# Designing a minibinder against a gammaproteobacterial toxin

An arginine stands out on the otherwise acidic and hydrophobic binding site of this target, a toxin from Gammaproteobacteria. A minibinder of 78 residues lays two helices across the site and meets that arginine with both. All structures and outcomes described here are computed, not measured.

Target sequence, possibly one domain of the toxin: MSGGELSLILSPQAEDDFADILQYTLESWGENQVYIYRTVLDKALRTIQQNPEIGHRKKKISSEHRCFPAGKHIIIYRIVPNAILVSRILHERMDYDRNF

Starting binder: SEKLTEAEQDAILRPLVKAYAKDLKPIQDKFKRDMAAAAGGGGQRAVRRQHEANLRVLHRKHKPKFVALWRAAYSPNR

Predicted structure:
């Protein structure tokens, strides 16, 4: 029962991505949408934490990284000993080759 | 259980959102006025470029506090 979930860690770049997404959301959609979209992102991160292998590998990124959708974004992460490292949170239509 | 519950995140996030929205309003108001006054497509492109520059300043000003919140909310046990 206890100790079943790995720690989930946002990289510095993923922390920046999260902040950018919410600032953009506020600019485009207003204050209420910020809280709604924060919940969307949070639920996706919790799902990954509960089931780290749920994300699909995407050959254009790397063999180690997995992708999992969250609203209009994709969470890019990898599983390491004792943790899940979230590398990026990118818009679903972003060119992954240019960002990696 | 978690480092920050949703309620604890909201208590920190709400003043950040209000502060950001307060600074954003005059920037958006200026953008609307400048777009309405612009003559033709070249003038409008220049207004958009300045608006994007103004938003970059706003983003840089507020981003550290948003980053700190997300680091705290999803940090490993420290």
């Amino acid at each position: 029962m206890s100790g079943g979930e790995l720690s989930l860690i946002l990289s510095p770049q993923a922390e920046d991505d999260f902040a950018d997404i919410l600032q953009y959301t506020l600019e485009s959609w207003g204050e209420n949408q910020v809280y709604i979209y924060r919940t969307v992102l949070d639920k996706a991160l919790r799902t990954i934490q509960q089931n780290p292998e749920i994300g699909h590998r995407k050959k254009k990124i790397s063999s180690e990284h997995r992708c999992f959708p969250a609203g209009k974004h994709i969470i890019i992460y990898r599983i390491v000993p004792n943790a899940i490292l979230v590398s990026r949170i990118l818009h679903e239509r972003m060119d992954y080759d240019r960002n990696f | 259980s978690e480092k920050l519950t949703e309620a604890e995140q909201d208590a920190i996030l709400r003043p950040l959102v209000k502060a950001y929205a307060k600074d954003l309003k005059p920037i958006q108001d200026k953008f609307k006025r400048d777009m309405a006054a612009a003559a033709g497509g070249g003038g409008q492109r220049a207004v958009r470029r300045q608006h994007e520059a103004n938003l970059r300043v706003l983003h840089r000003k507020h981003k550290p506090k948003f980053v700190a919140l997300w680091r705290a909310a999803y940090s490993p046990n420290r």

The arginine is target Arg38. In the starting design, helix 1 of the binder engages it through Glu6, Gln9 and Asp10, then runs past target Tyr35 and Leu26. Helix 2 reaches it through Trp70, pairs with target Glu15 and Asp20, and sets Tyr74 in a hydrophobic patch. Every mutation is in the binder, and each variant is built from and compared with the running best, initially the starting design.

## The N-terminal end and the edge of helix 1

With lysine in place of Arg14, binding to the target is predicted to stay about the same. The arginine only grazes target Tyr35, whereas the lysine rests against it. The closer contact brings no evident benefit, and the mutation is not kept.

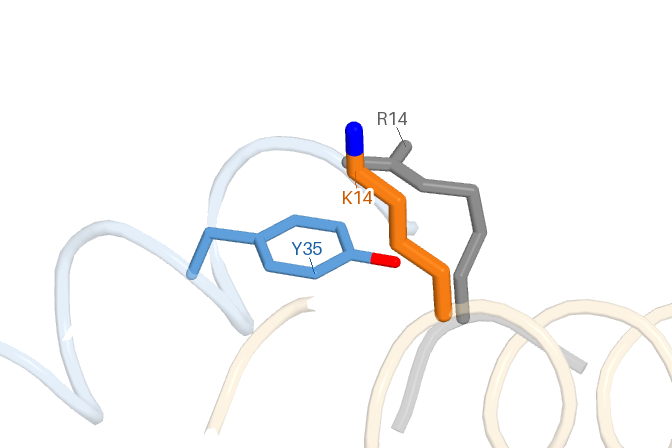
Lysine in place of Arg14 beside target Tyr35, with the old side chain in gray, the new one in orange and the target residue in blue. The close-ups each come from a single predicted structure, whose polar contacts are dashed; the text goes by what most predictions agree on, which may be fewer bonds.

The variant with aspartate in place of Glu2 roughly maintains its predicted affinity. Neither side chain makes lasting contact with the target from this loop, which probably explains why shortening it matters little. Glu2 stays.

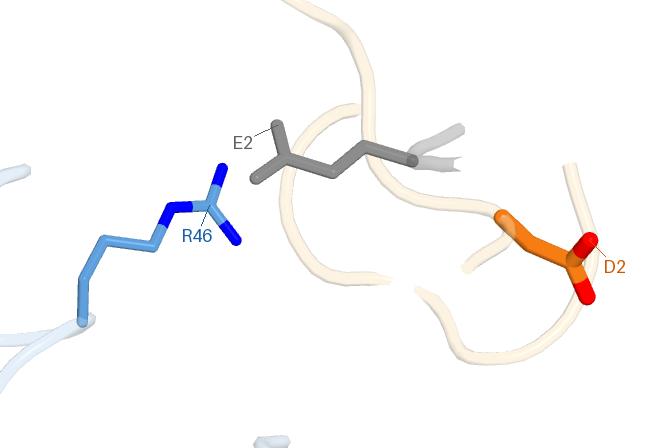
Aspartate in place of Glu2, with target Arg46.

## The aromatic and charged contacts of helix 2

With histidine in place of Phe66 and serine in place of Tyr74, modelled binding moves sharply downward from the running best. Phe66 lies against target Ala19 and Gln23, while histidine offers a hydrogen bond to that glutamine instead. Tyr74 nestles among target Leu8, Leu10, Phe18 and Leu45 and hydrogen-bonds to target Asp42, which serine scarcely reaches. Uncovering the hydrophobic patch is a plausible cause, though the mutations are not separated. Both are dropped.

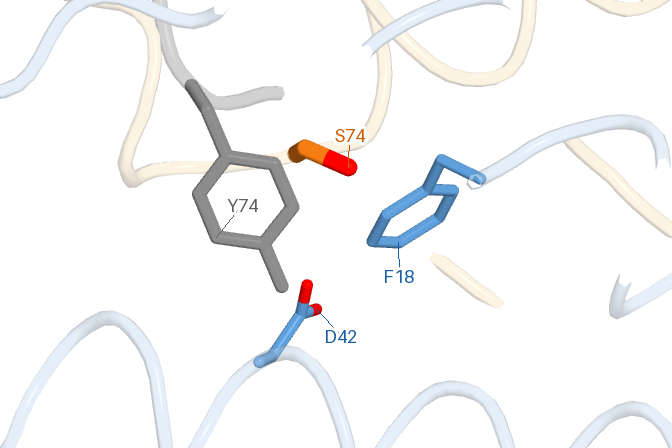
Serine in place of Tyr74 near target Phe18 and Asp42, with the old binder laid onto the new pose.

Lysine in place of Arg14, together with leucine in place of Arg71, means a predicted loss for complex formation. Lys14 again meets target Tyr35, but leucine cannot reproduce the salt bridge from Arg71 to target Glu15. The bridge from binder Glu6 to target Arg38 also disappears. Since Lys14 alone is about neutral, the change at position 71 is the likelier cause. Neither is kept.

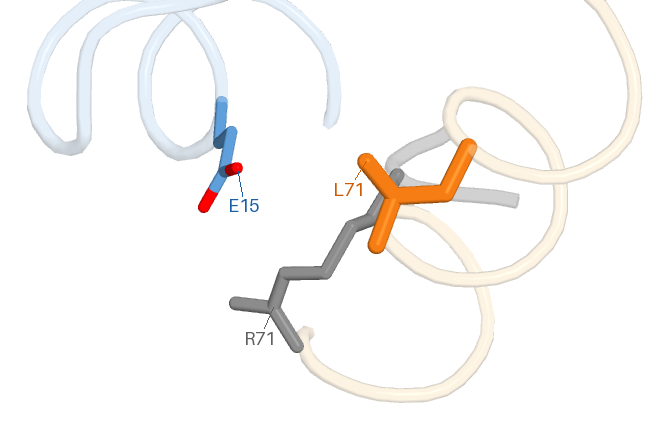
Leucine in place of Arg71, with target Glu15.

## Both helices and the C-terminal loop

Alanine in place of Asp10 plus arginine in place of Lys63 is likely a setback for predicted binding. Alanine gives up the salt bridge to target Arg38. Arg63 keeps the lysine's bridge to target Asp20 and adds one to target Asp16, but leaves target Ala19. The added pairing apparently does not offset what is lost, and the variant is set aside.

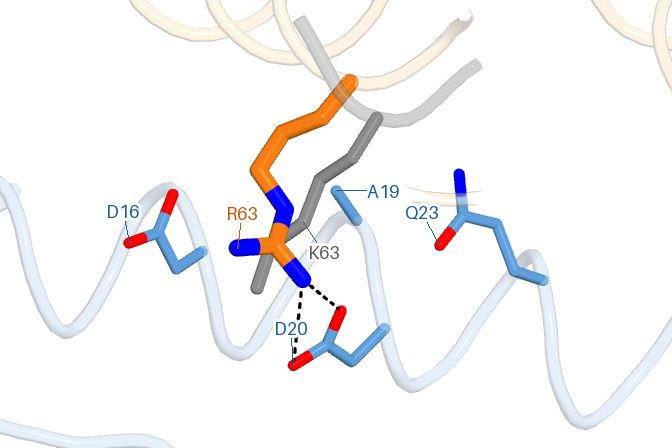
Arginine in place of Lys63, with target Asp16, Ala19, Asp20 and Gln23.

With glutamate in place of Leu13 and arginine in place of Lys63, binding is expected to deteriorate greatly. Glu13 retains the leucine's contact with target Tyr35 and pairs with target Arg38, but the binder shifts and its Glu6 loses that arginine. Arg63 now bridges to target Asp16 rather than Asp20. The new charge pairs seem to displace existing ones, and neither mutation is carried forward.

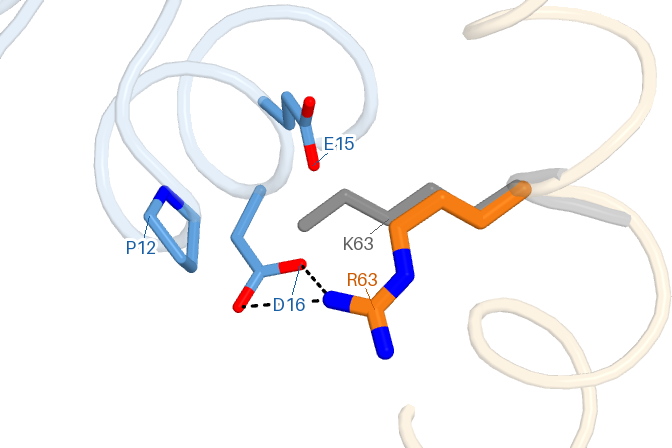
Arginine in place of Lys63 near target Pro12, Glu15 and Asp16, with the old binder laid onto the new pose.

The variant with alanine in place of Pro76 holds about the same computed affinity. Neither residue engages the target consistently from the C-terminal loop, so there is probably little to gain or lose here. The proline remains.

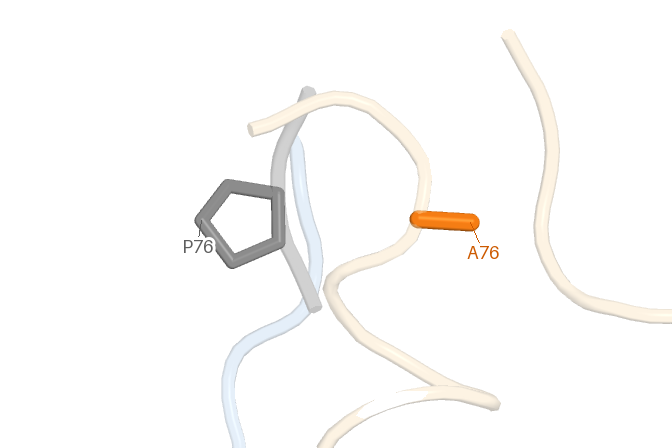
Alanine in place of Pro76, with the old binder laid onto the new pose and no target residue near enough to draw.

With tyrosine in place of Gln9, the model moves binding downward. Glutamine hydrogen-bonds to target Arg38, while tyrosine leans on that arginine and bonds to target Asp42 instead. Binder Glu6 also loses its hydrogen bond to target Thr39. A compact polar partner may suit the arginine better here than a bulky ring, and Gln9 stays.

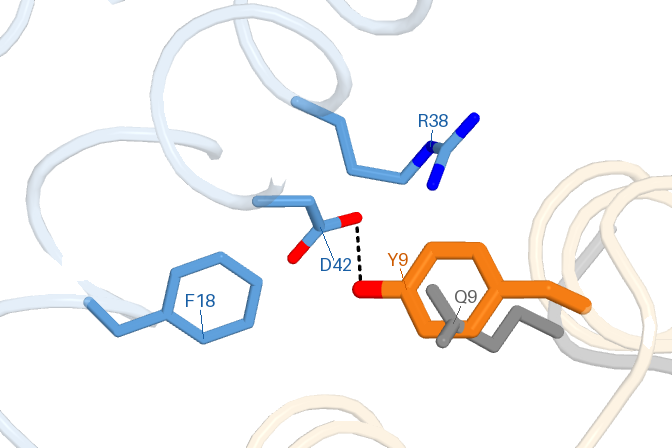
Tyrosine in place of Gln9, with target Phe18, Arg38 and Asp42.

Methionine in place of Lys63 brings a large predicted loss in complex formation. Lysine lies along target Asp16 and Ala19 and forms a salt bridge with target Asp20. Uncharged methionine settles against target Glu15, Phe18 and Ala19 as the binder shifts, and helix 1 loses contacts with target Leu26, Glu27 and Arg38. The lysine's charge pair probably helps hold the binder in register, and Lys63 is retained.

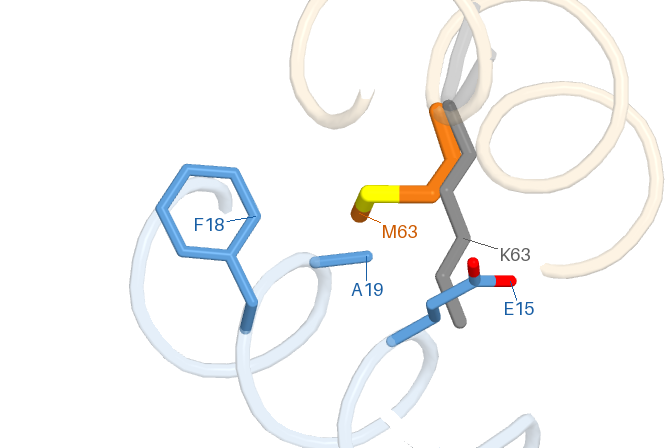
Methionine in place of Lys63 near target Glu15, Phe18 and Ala19, with the old binder laid onto the new pose.

## Around target Tyr35 and Arg38

With tryptophan in place of Arg14, predicted binding persists essentially unchanged. Like the arginine, the large ring only brushes target Tyr35, suggesting that this position lies too near the rim for bulk to help. The running best is unaltered.

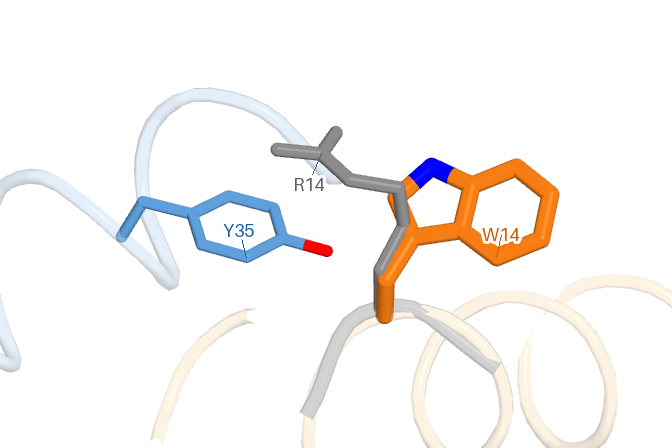
Tryptophan in place of Arg14, with target Tyr35.

For the variant with arginine in place of Leu13, computed affinity falls steeply. The leucine's hydrophobic contact with target Tyr35 is gone, and a positive charge now sits close to target Arg38. Repulsion combined with lost packing is the likely explanation, and the mutation is discarded.

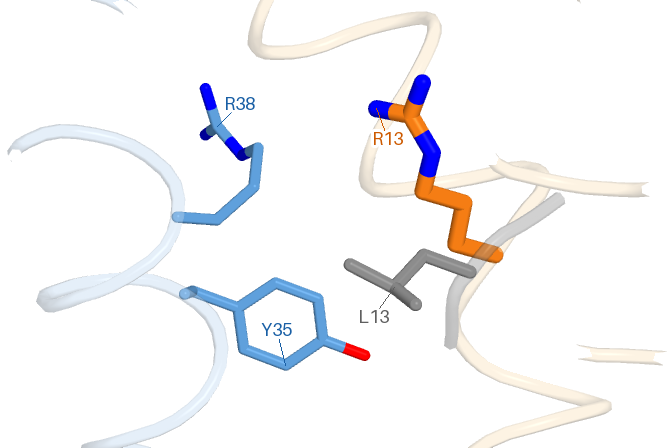
Arginine in place of Leu13, with target Tyr35 and Arg38.

With valine in place of Leu13 and alanine in place of Val67, modelled binding moves downward. Val13 still meets target Tyr35, but Ala67 hardly reaches target Glu15, on which Val67 rests. Binder Tyr74 also leaves target Leu10 and switches its hydrogen bond from target Asp42 to Arg38. Either smaller side chain could be loosening the fit, and neither is kept.

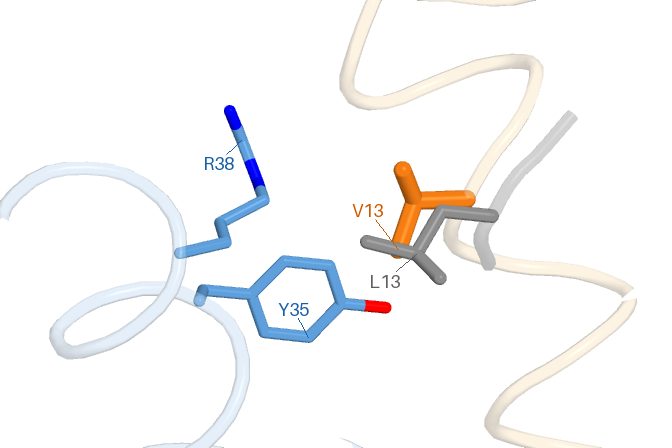
Valine in place of Leu13, with target Tyr35 and Arg38.

Phenylalanine in place of Arg14 is predicted to be a wash. It makes the same glancing contact with target Tyr35 as the arginine, adding to the impression of a tolerant position. The starting design is still the running best.

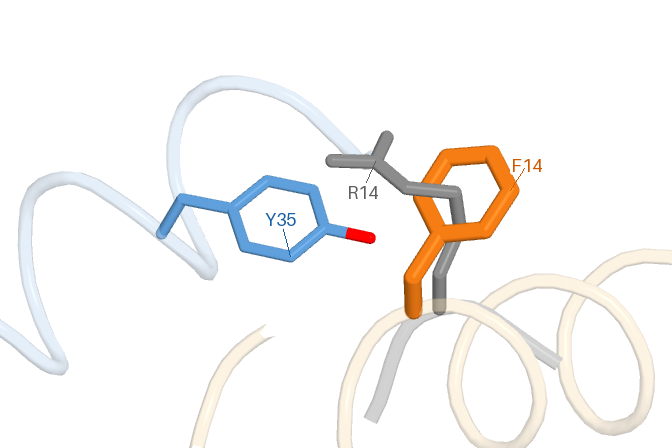
Phenylalanine in place of Arg14, with target Tyr35.

With phenylalanine in place of both Leu13 and Trp70, binding is predicted to improve. Where leucine meets only target Tyr35, Phe13 also reaches target Leu22, Val34 and Arg38. Phe70 preserves the tryptophan's contacts with target Phe18, Ala19 and Leu22, though here not with Arg38, and binder Glu6 loses its polar links. A larger residue on one helix and a smaller one on the other may share this hydrophobic surface better, but the credit belongs to the pair. This variant becomes the running best.

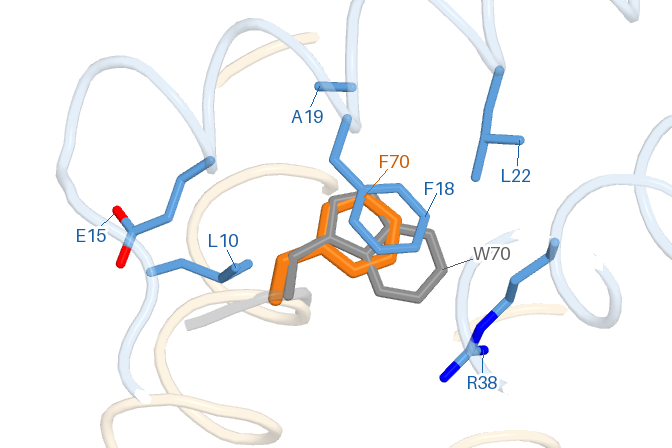
Phenylalanine in place of Trp70, with target Phe18, Ala19, Leu22 and Arg38 among the residues drawn.

The variant with threonine in place of Arg14 and glutamate in place of Phe70 roughly maintains its predicted affinity. Threonine largely gives up the contact that Arg14 now has with target Tyr35. Glu70 still meets target Phe18, leaves target Ala19 and Leu22, and forms a salt bridge with target Arg38 while approaching the like charge of target Asp42. Gains and losses may cancel, and neither mutation is adopted.

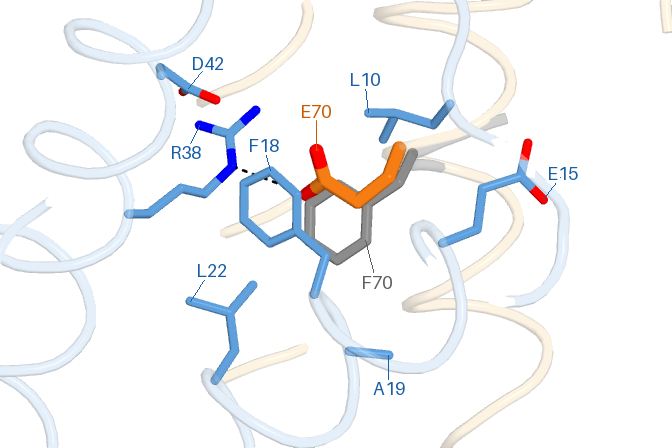
Glutamate in place of Phe70, with target Phe18, Leu22, Arg38 and Asp42 among the residues drawn.

## Around target Leu26 and Glu31

With methionine in place of Tyr20, modelled binding moves upward. This helix 1 position keeps its contacts with target Gln23 and Leu26 but loses the hydrogen bond to target Glu27, while binder Val17 trades target Leu26 for Val34. A flexible hydrophobic chain may fit more easily, although the contacts do not really explain the gain. Met20 joins Phe13 and Phe70 in the running best.

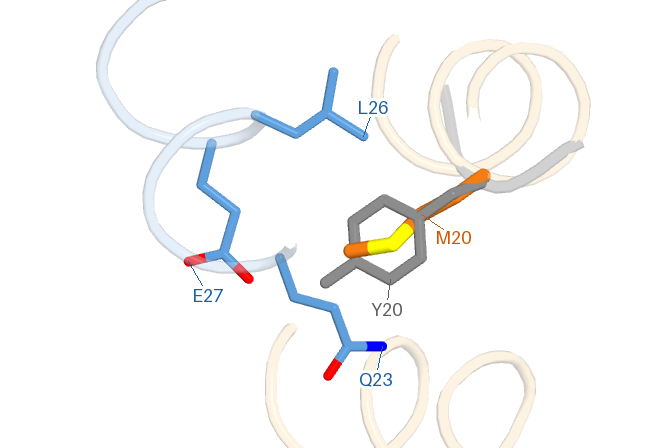
Methionine in place of Tyr20, with target Gln23, Leu26 and Glu27.

Aspartate in place of Glu6, with arginine in place of Lys18, makes no clear difference to predicted complex formation. Position 6 now has no stable target contact with either acid. Lys18 forms a salt bridge with target Glu31, whereas arginine only skims target Glu31 and Tyr35, so that bridge probably contributes little. Both original residues stay.

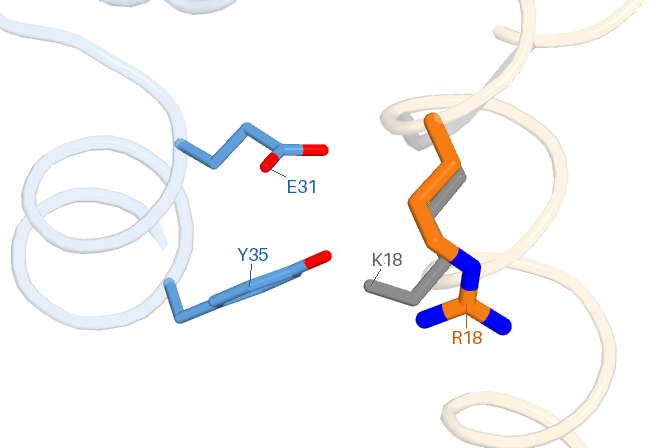
Arginine in place of Lys18, with target Glu31 and Tyr35.

## The hydrophobic centre and the strand patch

Tryptophan in place of Phe13 plus serine in place of His62 is likely a major setback for predicted binding. Trp13 keeps target Leu22 and Arg38 but loses target Val34 and Tyr35. Position 62 only brushes target Gln23 before and after. An oversized ring at position 13 is therefore the more plausible cause, though it is not tested alone. The variant is dropped.

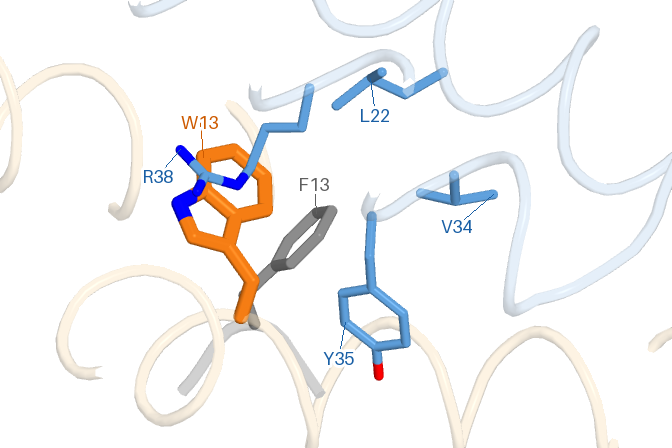
Tryptophan in place of Phe13, with target Leu22, Val34, Tyr35 and Arg38.

With methionine in place of Ala21 and threonine in place of Tyr74, binding is expected to deteriorate. Methionine meets target Leu26 and Glu31 just as alanine does. Threonine holds on to target Leu10 but loses target Leu8, Leu45 and the hydrogen bond to Asp42. As with serine, a short side chain seems unable to span this patch, although a second mutation again clouds the reading. Neither is kept.

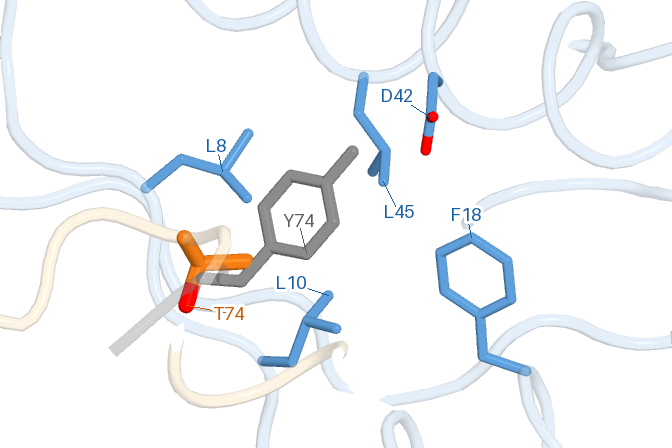
Threonine in place of Tyr74, with target Leu8, Leu10, Phe18, Asp42 and Leu45.

## The whole interface

The best design overall has phenylalanine in place of Leu13, methionine in place of Tyr20 and phenylalanine in place of Trp70. It is predicted to bind far better than the starting design, and its interface is modelled with confidence.

Final binder: SEKLTEAEQDAIFRPLVKAMAKDLKPIQDKFKRDMAAAAGGGGQRAVRRQHEANLRVLHRKHKPKFVALFRAAYSPNR

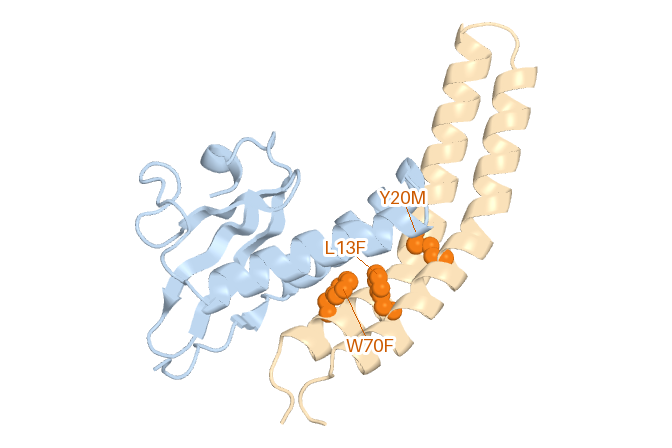
The final complex, with the target in pale blue, the binder in pale orange and the side chains that differ from the start as orange spheres.

The predictions favor a hydrophobic centre with carefully sized side chains. Binder Phe13 covers target Leu22, Val34, Tyr35 and Arg38, in partnership with binder Phe70 over target Phe18 and Ala19. Position 70 appears the more tolerant, since a variant carrying glutamate there holds level. Methionine is preferred to tyrosine at binder position 20, beside target Leu26. At binder position 74, the favored designs keep a tyrosine that both reaches the target's leucine patch and hydrogen-bonds to its Asp42.

Around that centre, the predictions favor positive side chains facing the target's acids, with binder Lys63 at target Asp20 and binder Arg71 at target Glu15, along with a hydrogen bond from binder Gln9 to target Arg38. Binder positions 2, 14 and 76 seem indifferent to the replacements tried. The clearest things to avoid are a positive charge at position 13, loss of the charge at 63 and a bulky ring at 9. Evidence from paired mutations also argues against glutamate, valine or tryptophan at 13, leucine at 71 and short side chains at 74.